The target is a DUF192 domain-containing protein from a Candidatus Woesearchaeota archaeon. Its binding site consists mostly of loops rich in phenylalanine and leucine, along with a helical segment and a polar stretch of asparagine and serines.

Target sequence: MELRCNNRIISDDVKLCNGASKIKGLMFSGKLKDNEGLILSNSSSIHMLFVFQKIDVVWLNKNKIVIDKKEDVKPFSLLIKPKVKADYVIELPPGKAKLFKSGNKVYFR

The starting binder is a 93-residue minibinder: HEERERVRRFKELLIRGIDSFLKFIDIYLEEHGDDDEEIARNVRKAEEELKKIKRIIENDDLSLEELRKIYKELGKIAMAVLMKIYVKLFEEN

A model of the two together, with the target as the first chain:
């Protein structure tokens, strides 16, 4: 699926995760390609357990508005939390979070 | 020597993963260890299993094939623990 923000396609091969795939996230996965990413529904904090790549993170509220972001989250990082509880977590290749600002509306189906 | 270097690097990666997971378990037990007795018991069992696996990696002469089996086993342990505690740590916070 496509992930859009500010009238731009940010990534065109993003997966929405809401079950076991949400919990697994990027554990034991290969490096995300530039057009790939994950959206974790009903999730706020993240883990990087057995995640062997750096990622960028964007947090959304229930209305899919950007409320926080973090660049260059390191492999094996423990519990990474947004400033306020989020309803969606977007995991992207390094460099992508800079395309988002707090208050931006994000679109995905 | 190339294979030995790959074994060494793989061991280091697995040990980093285990150490990080043990810290994660410590955080969970400190903050939520009294919330559900059955979950805490299962998490402590996983902690002990991780410590045993770490000792095996540190002390045994292991092949790449044996390390891949450990890697798969670590994945199963991680998923079992995370499935029990995900709501508390990642949905609510």
């Amino acid at each position: 699926m496509e992930l859009r923000c500010n009238n731009r396609i940010i990534s065109d091969d993003v997966k929405l995760c809401n079950g076991a795939s949400k919990i697994k996230g990027l554990m034991f996965s290969g490096k995300l390609k530039d057009n790939e990413g994950l959206i974790l529904s009903n999730s706020s904090s993240i883990h990087m357990l057995f995640v062997f790549q750096k990622i960028d993170v964007v947090w959304l509220n229930k209305n899919k508005i950007v409320i926080d972001k973090k660049e260059d989250v390191k492999p094996f990082s423990l519990l990474i939390k947004p400033k306020v509880k989020a309803d969606y977590v977007i995991e992207l290749p390094p460099g992508k979070a800079k395309l988002f600002k707090s208050g931006n509306k994000v679109y995905f189906r | 020597h190339e294979e030995r270097e790959r074994v060494r690097r793989f061991k280091e990666l697995l040990i980093r993963g285990i150490d990080s997971f043990l810290k994660f378990i410590d955080i969970y037990l400190e903050e939520h260890g009294d919330d559900d007795e059955e979950i805490a018991r299962n998490v402590r069992k996983a902690e002990e299993e991780l410590k045993k696996i770490k000792r095996i990696i540190e002390n045994d002469d292991l092949s790449l094939e044996e390390l891949r089996k450990i890697y798969k086993e670590l994945g199963k342990i991680a998923m079992a623990v995370l499935m029990k505690i995900y709501v508390k740590l990642f949905e609510e916070n």

Helices 1 and 3 of the binder face the site. Each mutant is compared with the parent, the best design so far, and its mutations are carried forward only if it becomes the new parent. All structures here are computer models, and the effects on binding are predicted from them rather than measured.

## Mutant 1: F24L

F24L, in binder helix 1, increases predicted affinity. The leucine rests against target L49, as the phenylalanine did, while binder A78 and M79 in helix 3 gain contact with target M27. A smaller hydrophobic side chain may let the neighbouring helix settle closer. This mutant becomes the parent.

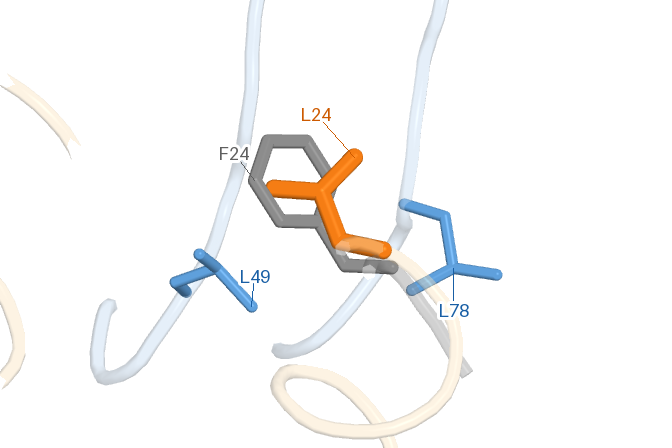
F24L beside target L49 and L78, with the old side chain in gray, the new one in orange and target residues in blue. In every panel, a dashed line is a polar contact in that particular model; the text goes by what most predictions agree on, which may be fewer bonds.

## Mutant 2: Y71W and L74W

With Y71W and L74W in helix 3, predicted affinity decreases sharply. Binder W71 keeps the tyrosine's contacts with target F28 and F52 and adds F50, which binder position 74 still touches. Further along, however, binder A78 loses target M27 and F50, and binder M79 loses M27. The bulky rings may prop the helix away from the surface.

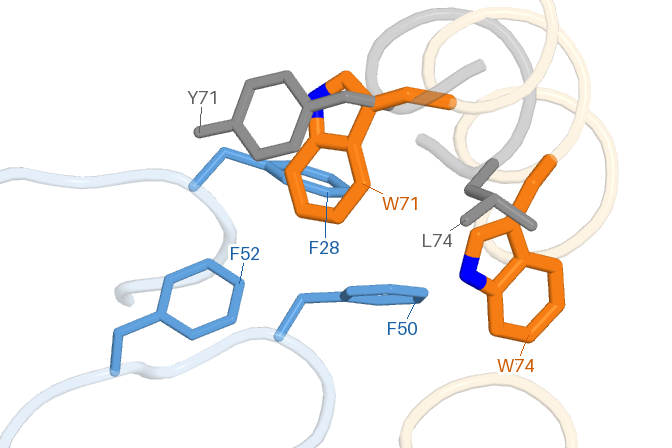
Y71W and L74W with target F28, F50 and F52.

## Mutant 3: L74K and L82E

Combining L74K and L82E in helix 3 causes a large decrease in predicted affinity. In the parent, L74 meets target F50, and L82 sits among target I23, M27, H47 and L49. The mutant cannot be placed reliably, so its contacts are unknown. Burying charges in such nonpolar surroundings is a likely cost, since they must give up their water.

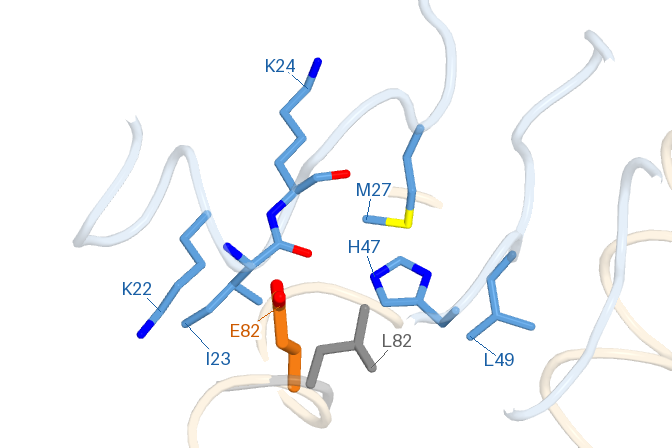
L82E laid onto the parent's pose, among target I23, M27, H47 and L49.

## Mutant 4: F21G and Y71V

Predicted affinity decreases steeply with F21G in helix 1 and Y71V in helix 3. The parent's F21 lies against target L49, and its Y71 against target F28 and F52. No dependable binding arrangement emerges for the mutant. Both mutations remove aromatic surface, and glycine may also loosen the helix, but their effects cannot be separated.

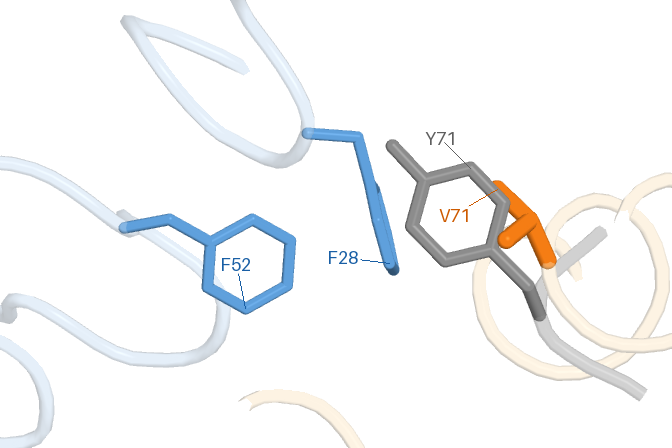
Y71V near target F28 and F52.

## Mutant 5: F90Y and E91Q

F90Y and E91Q, at the end of helix 3, leave predicted affinity about the same. Binder Y90 keeps the ring's contacts with target S45, I46, H47 and L79. It gains a hydrogen bond to the backbone of target L78 but loses the backbone bonds to target S44 and S45. Binder Q91 gives up a salt bridge with target K22, though it still hydrogen-bonds to target N42, through that residue's backbone. Gains and losses, including shifts elsewhere, seem to cancel, and the parent stays.

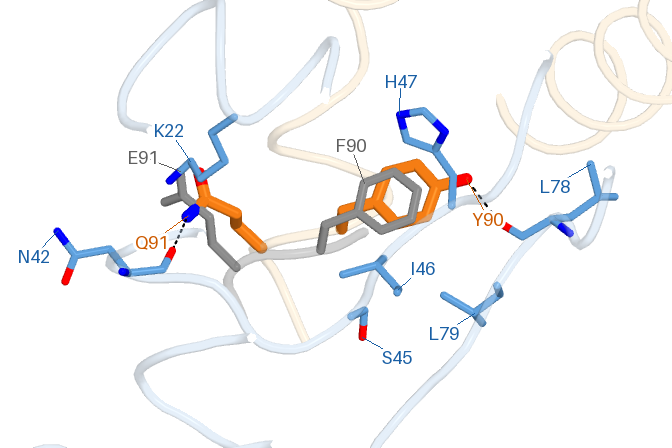
F90Y and E91Q with target K22, N42, S45, I46, H47, L78 and L79.

## Mutant 6: M83E

M83E in helix 3 makes little difference to predicted affinity. Glutamate touches target I23 just as methionine did. Its carbon stem can probably supply that contact while the charged tip stays in water. The mutation is not kept.

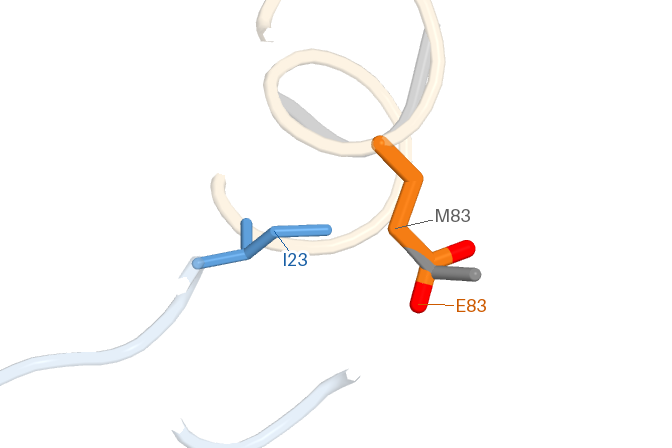
M83E next to target I23.

## Mutant 7: L13K and L74Q

Pairing L13K in helix 1 with L74Q in helix 3 decreases predicted affinity. Binder position 13 still reaches target F52 and F76, and position 74 still reaches target F50, but binder A78 and M79 lose target M27. Polar side chains are probably poorer partners than leucine for these aromatic rings, even where contact persists.

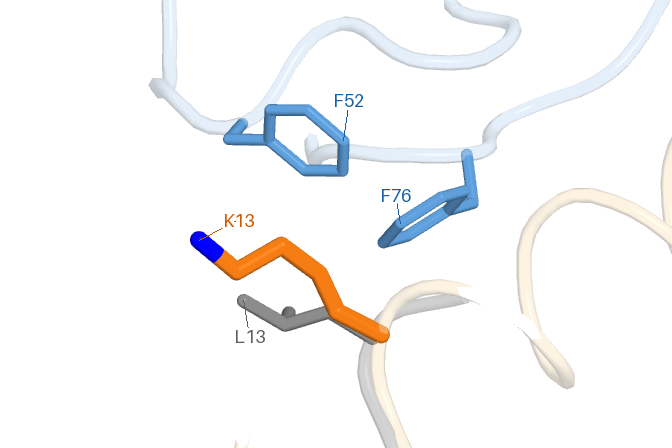
L13K with target F52 and F76.

## Mutant 8: A78G

Predicted affinity decreases with A78G in helix 3. The alanine's methyl group touches target M27 and F50, whereas glycine holds no lasting contact, and binder M79 also loses target M27. Removing the methyl probably leaves a gap and may make the helix more flexible.

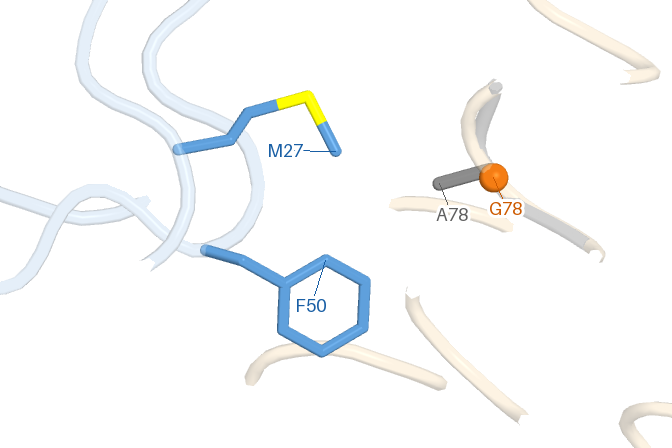
A78G beside target M27 and F50.

## Mutant 9: I27W and M79L

I27W in helix 1 and M79L in helix 3 together decrease predicted affinity greatly. The tryptophan reaches target L79, where the isoleucine had no consistent partner. At binder position 79, methionine spanned target I23, K24 and M27, but leucine retains only K24. Binder L82 and M83 also lose target I23, and binder A78 loses target M27. Either mutation could be responsible for this apparent loosening of helix 3.

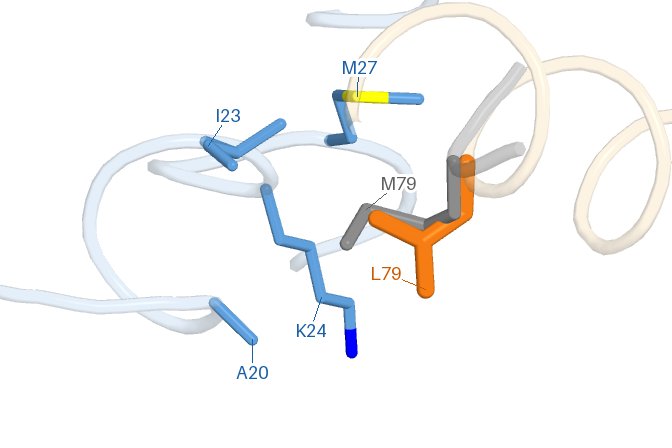
M79L with target A20, I23, K24 and M27.

## Mutant 10: A78F

A78F brings a decrease in predicted affinity. The phenylalanine touches target M27 and F50, like the alanine, but finds no new partner, and binder M79 loses target M27. Taken with the glycine result, this suggests a space suited to a methyl group.

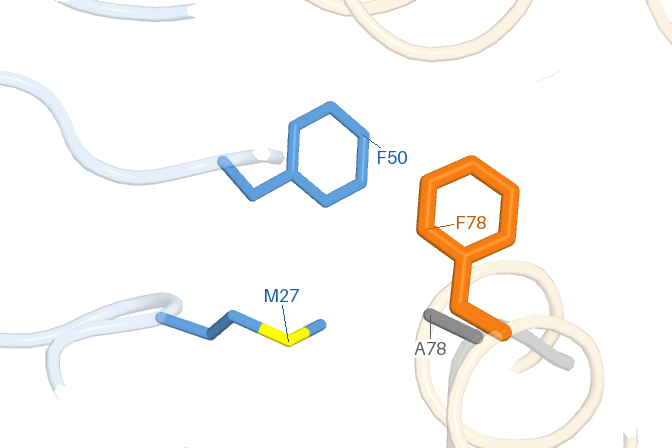
A78F beside target M27 and F50.

## Mutant 11: A78R

With A78R, predicted affinity decreases sharply. The modelled complex is too uncertain to show what replaces alanine's contacts with target M27 and F50. Arginine is both long and charged, so it plausibly fits a small nonpolar space even less well than phenylalanine.

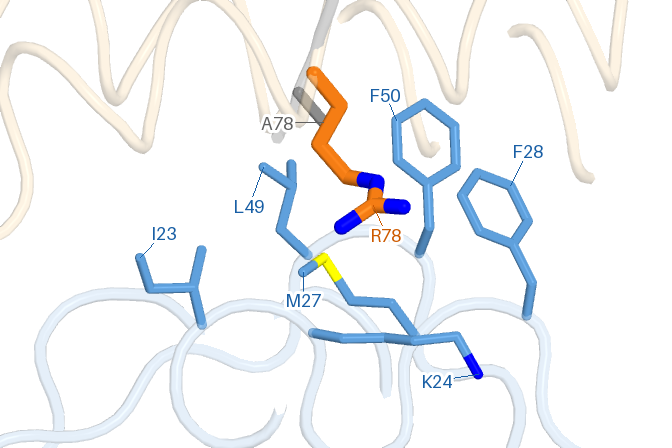
A78R among target I23, K24, M27, F28, L49 and F50.

## Mutant 12: Y71L and G75L

Y71L and G75L, a turn apart in helix 3, increase predicted affinity. Binder L71 keeps target F28 but lets go of F52. Where binder G75 only grazed target F28, leucine now lies against both F28 and K24. Binder M79 trades target M27 for A20, and binder A78 loses target F50.

Leucine at 75 may fill empty space and steady the helix, although neither mutation is tested alone. Both join F24L in the new parent.

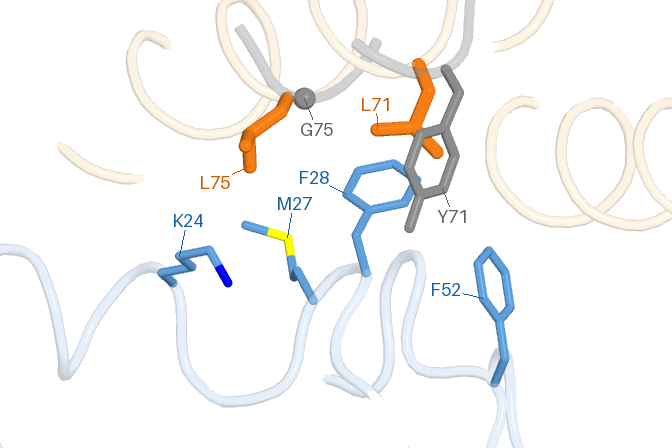
Y71L and G75L with target K24, M27, F28 and F52.

## Mutant 13: I27K

I27K in helix 1 decreases predicted affinity. In the current parent, I27 touches target L79, and lysine keeps that contact. The contacts alone therefore do not explain the result, though a charged side chain may be a poorer neighbour for the target's leucine.

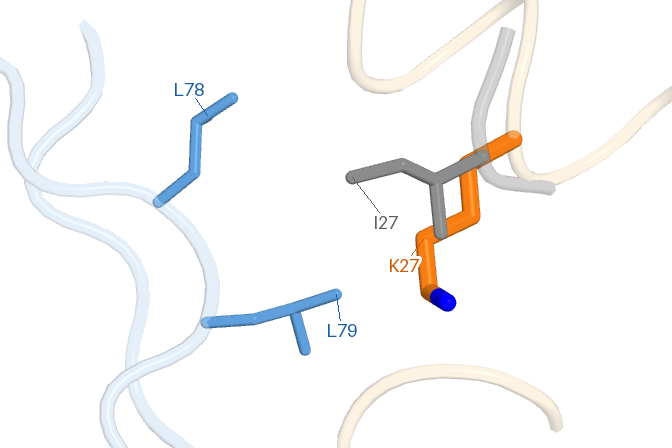
I27K near target L78 and L79.

## Mutant 14: E48K and L71S

Predicted affinity increases with E48K in helix 2 and L71S in helix 3. Binder position 48 has no persistent target contact before or after, and S71 touches target F28 as the leucine did. Elsewhere, binder L14 gains target F28 and binder L75 gains target M27.

The small serine may make room for these leucines, while the charge reversal could act within the binder. The contributions are not isolated, and both mutations pass into the new parent.

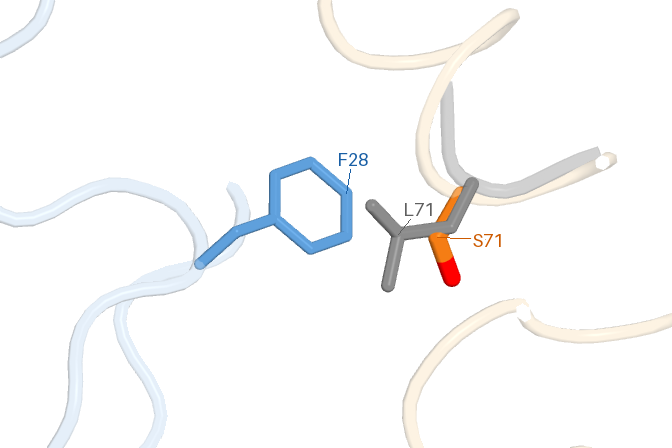
L71S beside target F28.

## Mutant 15: M83E and L89M

Predicted affinity is essentially unchanged by M83E and L89M in helix 3. Glutamate again preserves the contact with target I23. Binder L89 only brushed target S45 and L79, and methionine engages that leucine more fully, without evident benefit. Neither mutation is kept.

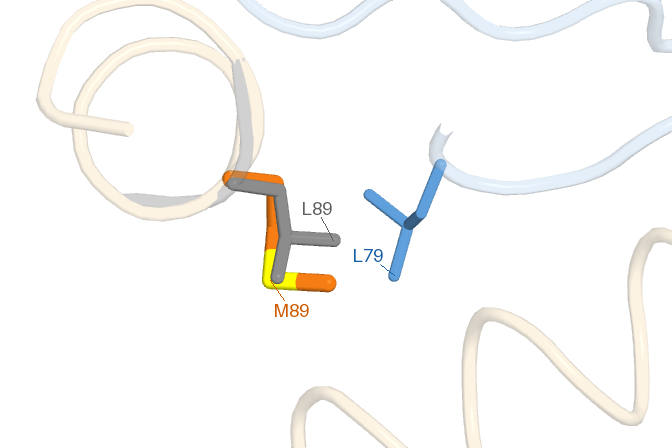
L89M near target L79.

## Mutant 16: E58Q and L89M

When E58Q in helix 2 accompanies L89M, predicted affinity holds about level. Neither side chain at binder position 58 makes regular contact with the target, and binder M89 again reaches target L79. An added contact evidently need not improve the prediction, and the parent is retained.

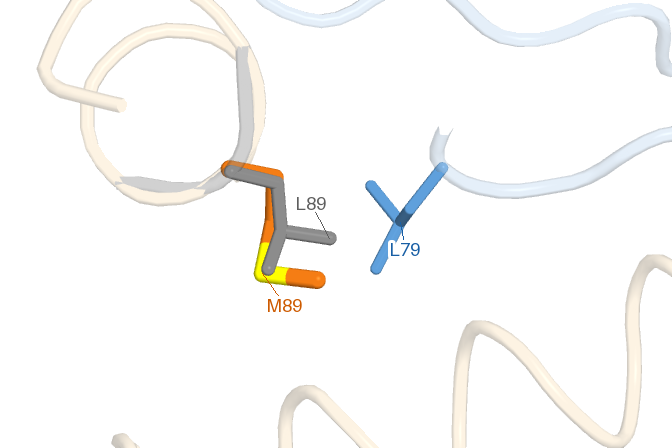
L89M with target L79.

## Mutant 17: L14V and F90M

L14V in helix 1 and F90M in helix 3 decrease predicted affinity. The shorter valine loses target F28 and only skims F50, which binder F21 now touches. Binder M90 preserves the backbone hydrogen bonds to target S44 and S45 and the contacts with target S45, I46, H47 and L79. The cost may lie in the lost F28 contact, in exchanging a rigid ring for a flexible chain, or in both.

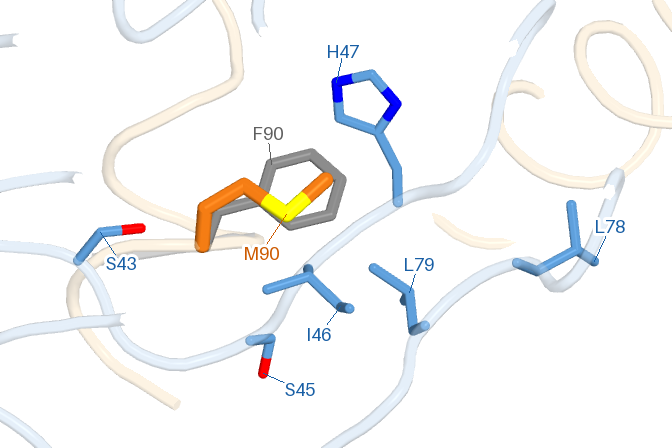
F90M among target S43, S45, I46, H47, L78 and L79.

## The resulting design

The best design is mutant 14, which differs from the start by F24L, E48K, Y71S and G75L. Its predicted affinity is far higher than that of the starting binder, and its interface is modelled with confidence.

Final sequence: HEERERVRRFKELLIRGIDSFLKLIDIYLEEHGDDDEEIARNVRKAEKELKKIKRIIENDDLSLEELRKISKELLKIAMAVLMKIYVKLFEEN

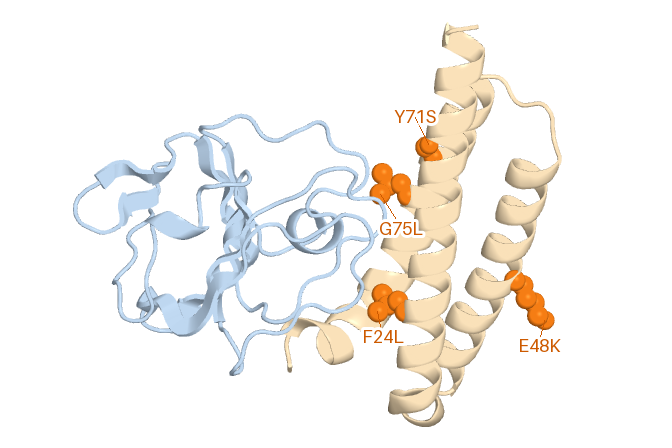
The whole final complex, with the target in pale blue, the binder in pale orange and the side chains that differ from the start as orange spheres.

## What this target wants

The predictions favor a closely fitted hydrophobic face on binder helix 3. Binder L74, L75, A78, M79 and L82 cover the target surface around I23, K24, M27, F28 and F50. Position 78 gives the clearest evidence, with alanine preferred to glycine, phenylalanine and arginine. Position 71 can be as small as serine when leucine occupies 75.

On binder helix 1, the predictions favor leucine over phenylalanine at 24 and isoleucine over lysine at 27, facing target L49 and L79. Binder L13, L14 and F21 extend this nonpolar surface, though their support comes only from paired mutations.

At the binder's C-terminal end, Y86, F90, E91 and N93 form modelled hydrogen bonds with the target loop from N42 to S45, and E91 pairs with target K22. Tyrosine at binder position 90 together with glutamine at 91 is tolerated, as are glutamate at 83 and methionine at 89.

The changes to avoid are those seen in mutants with lower predicted affinity, often as pairs: charged or polar side chains at binder positions 13, 27, 74, 78 and 82, glycine at 21 or 78, and the combinations Y71W with L74W, I27W with M79L, and L14V with F90M. Overall, the predictions favor side chains that fill the available space while letting their neighbours reach the target.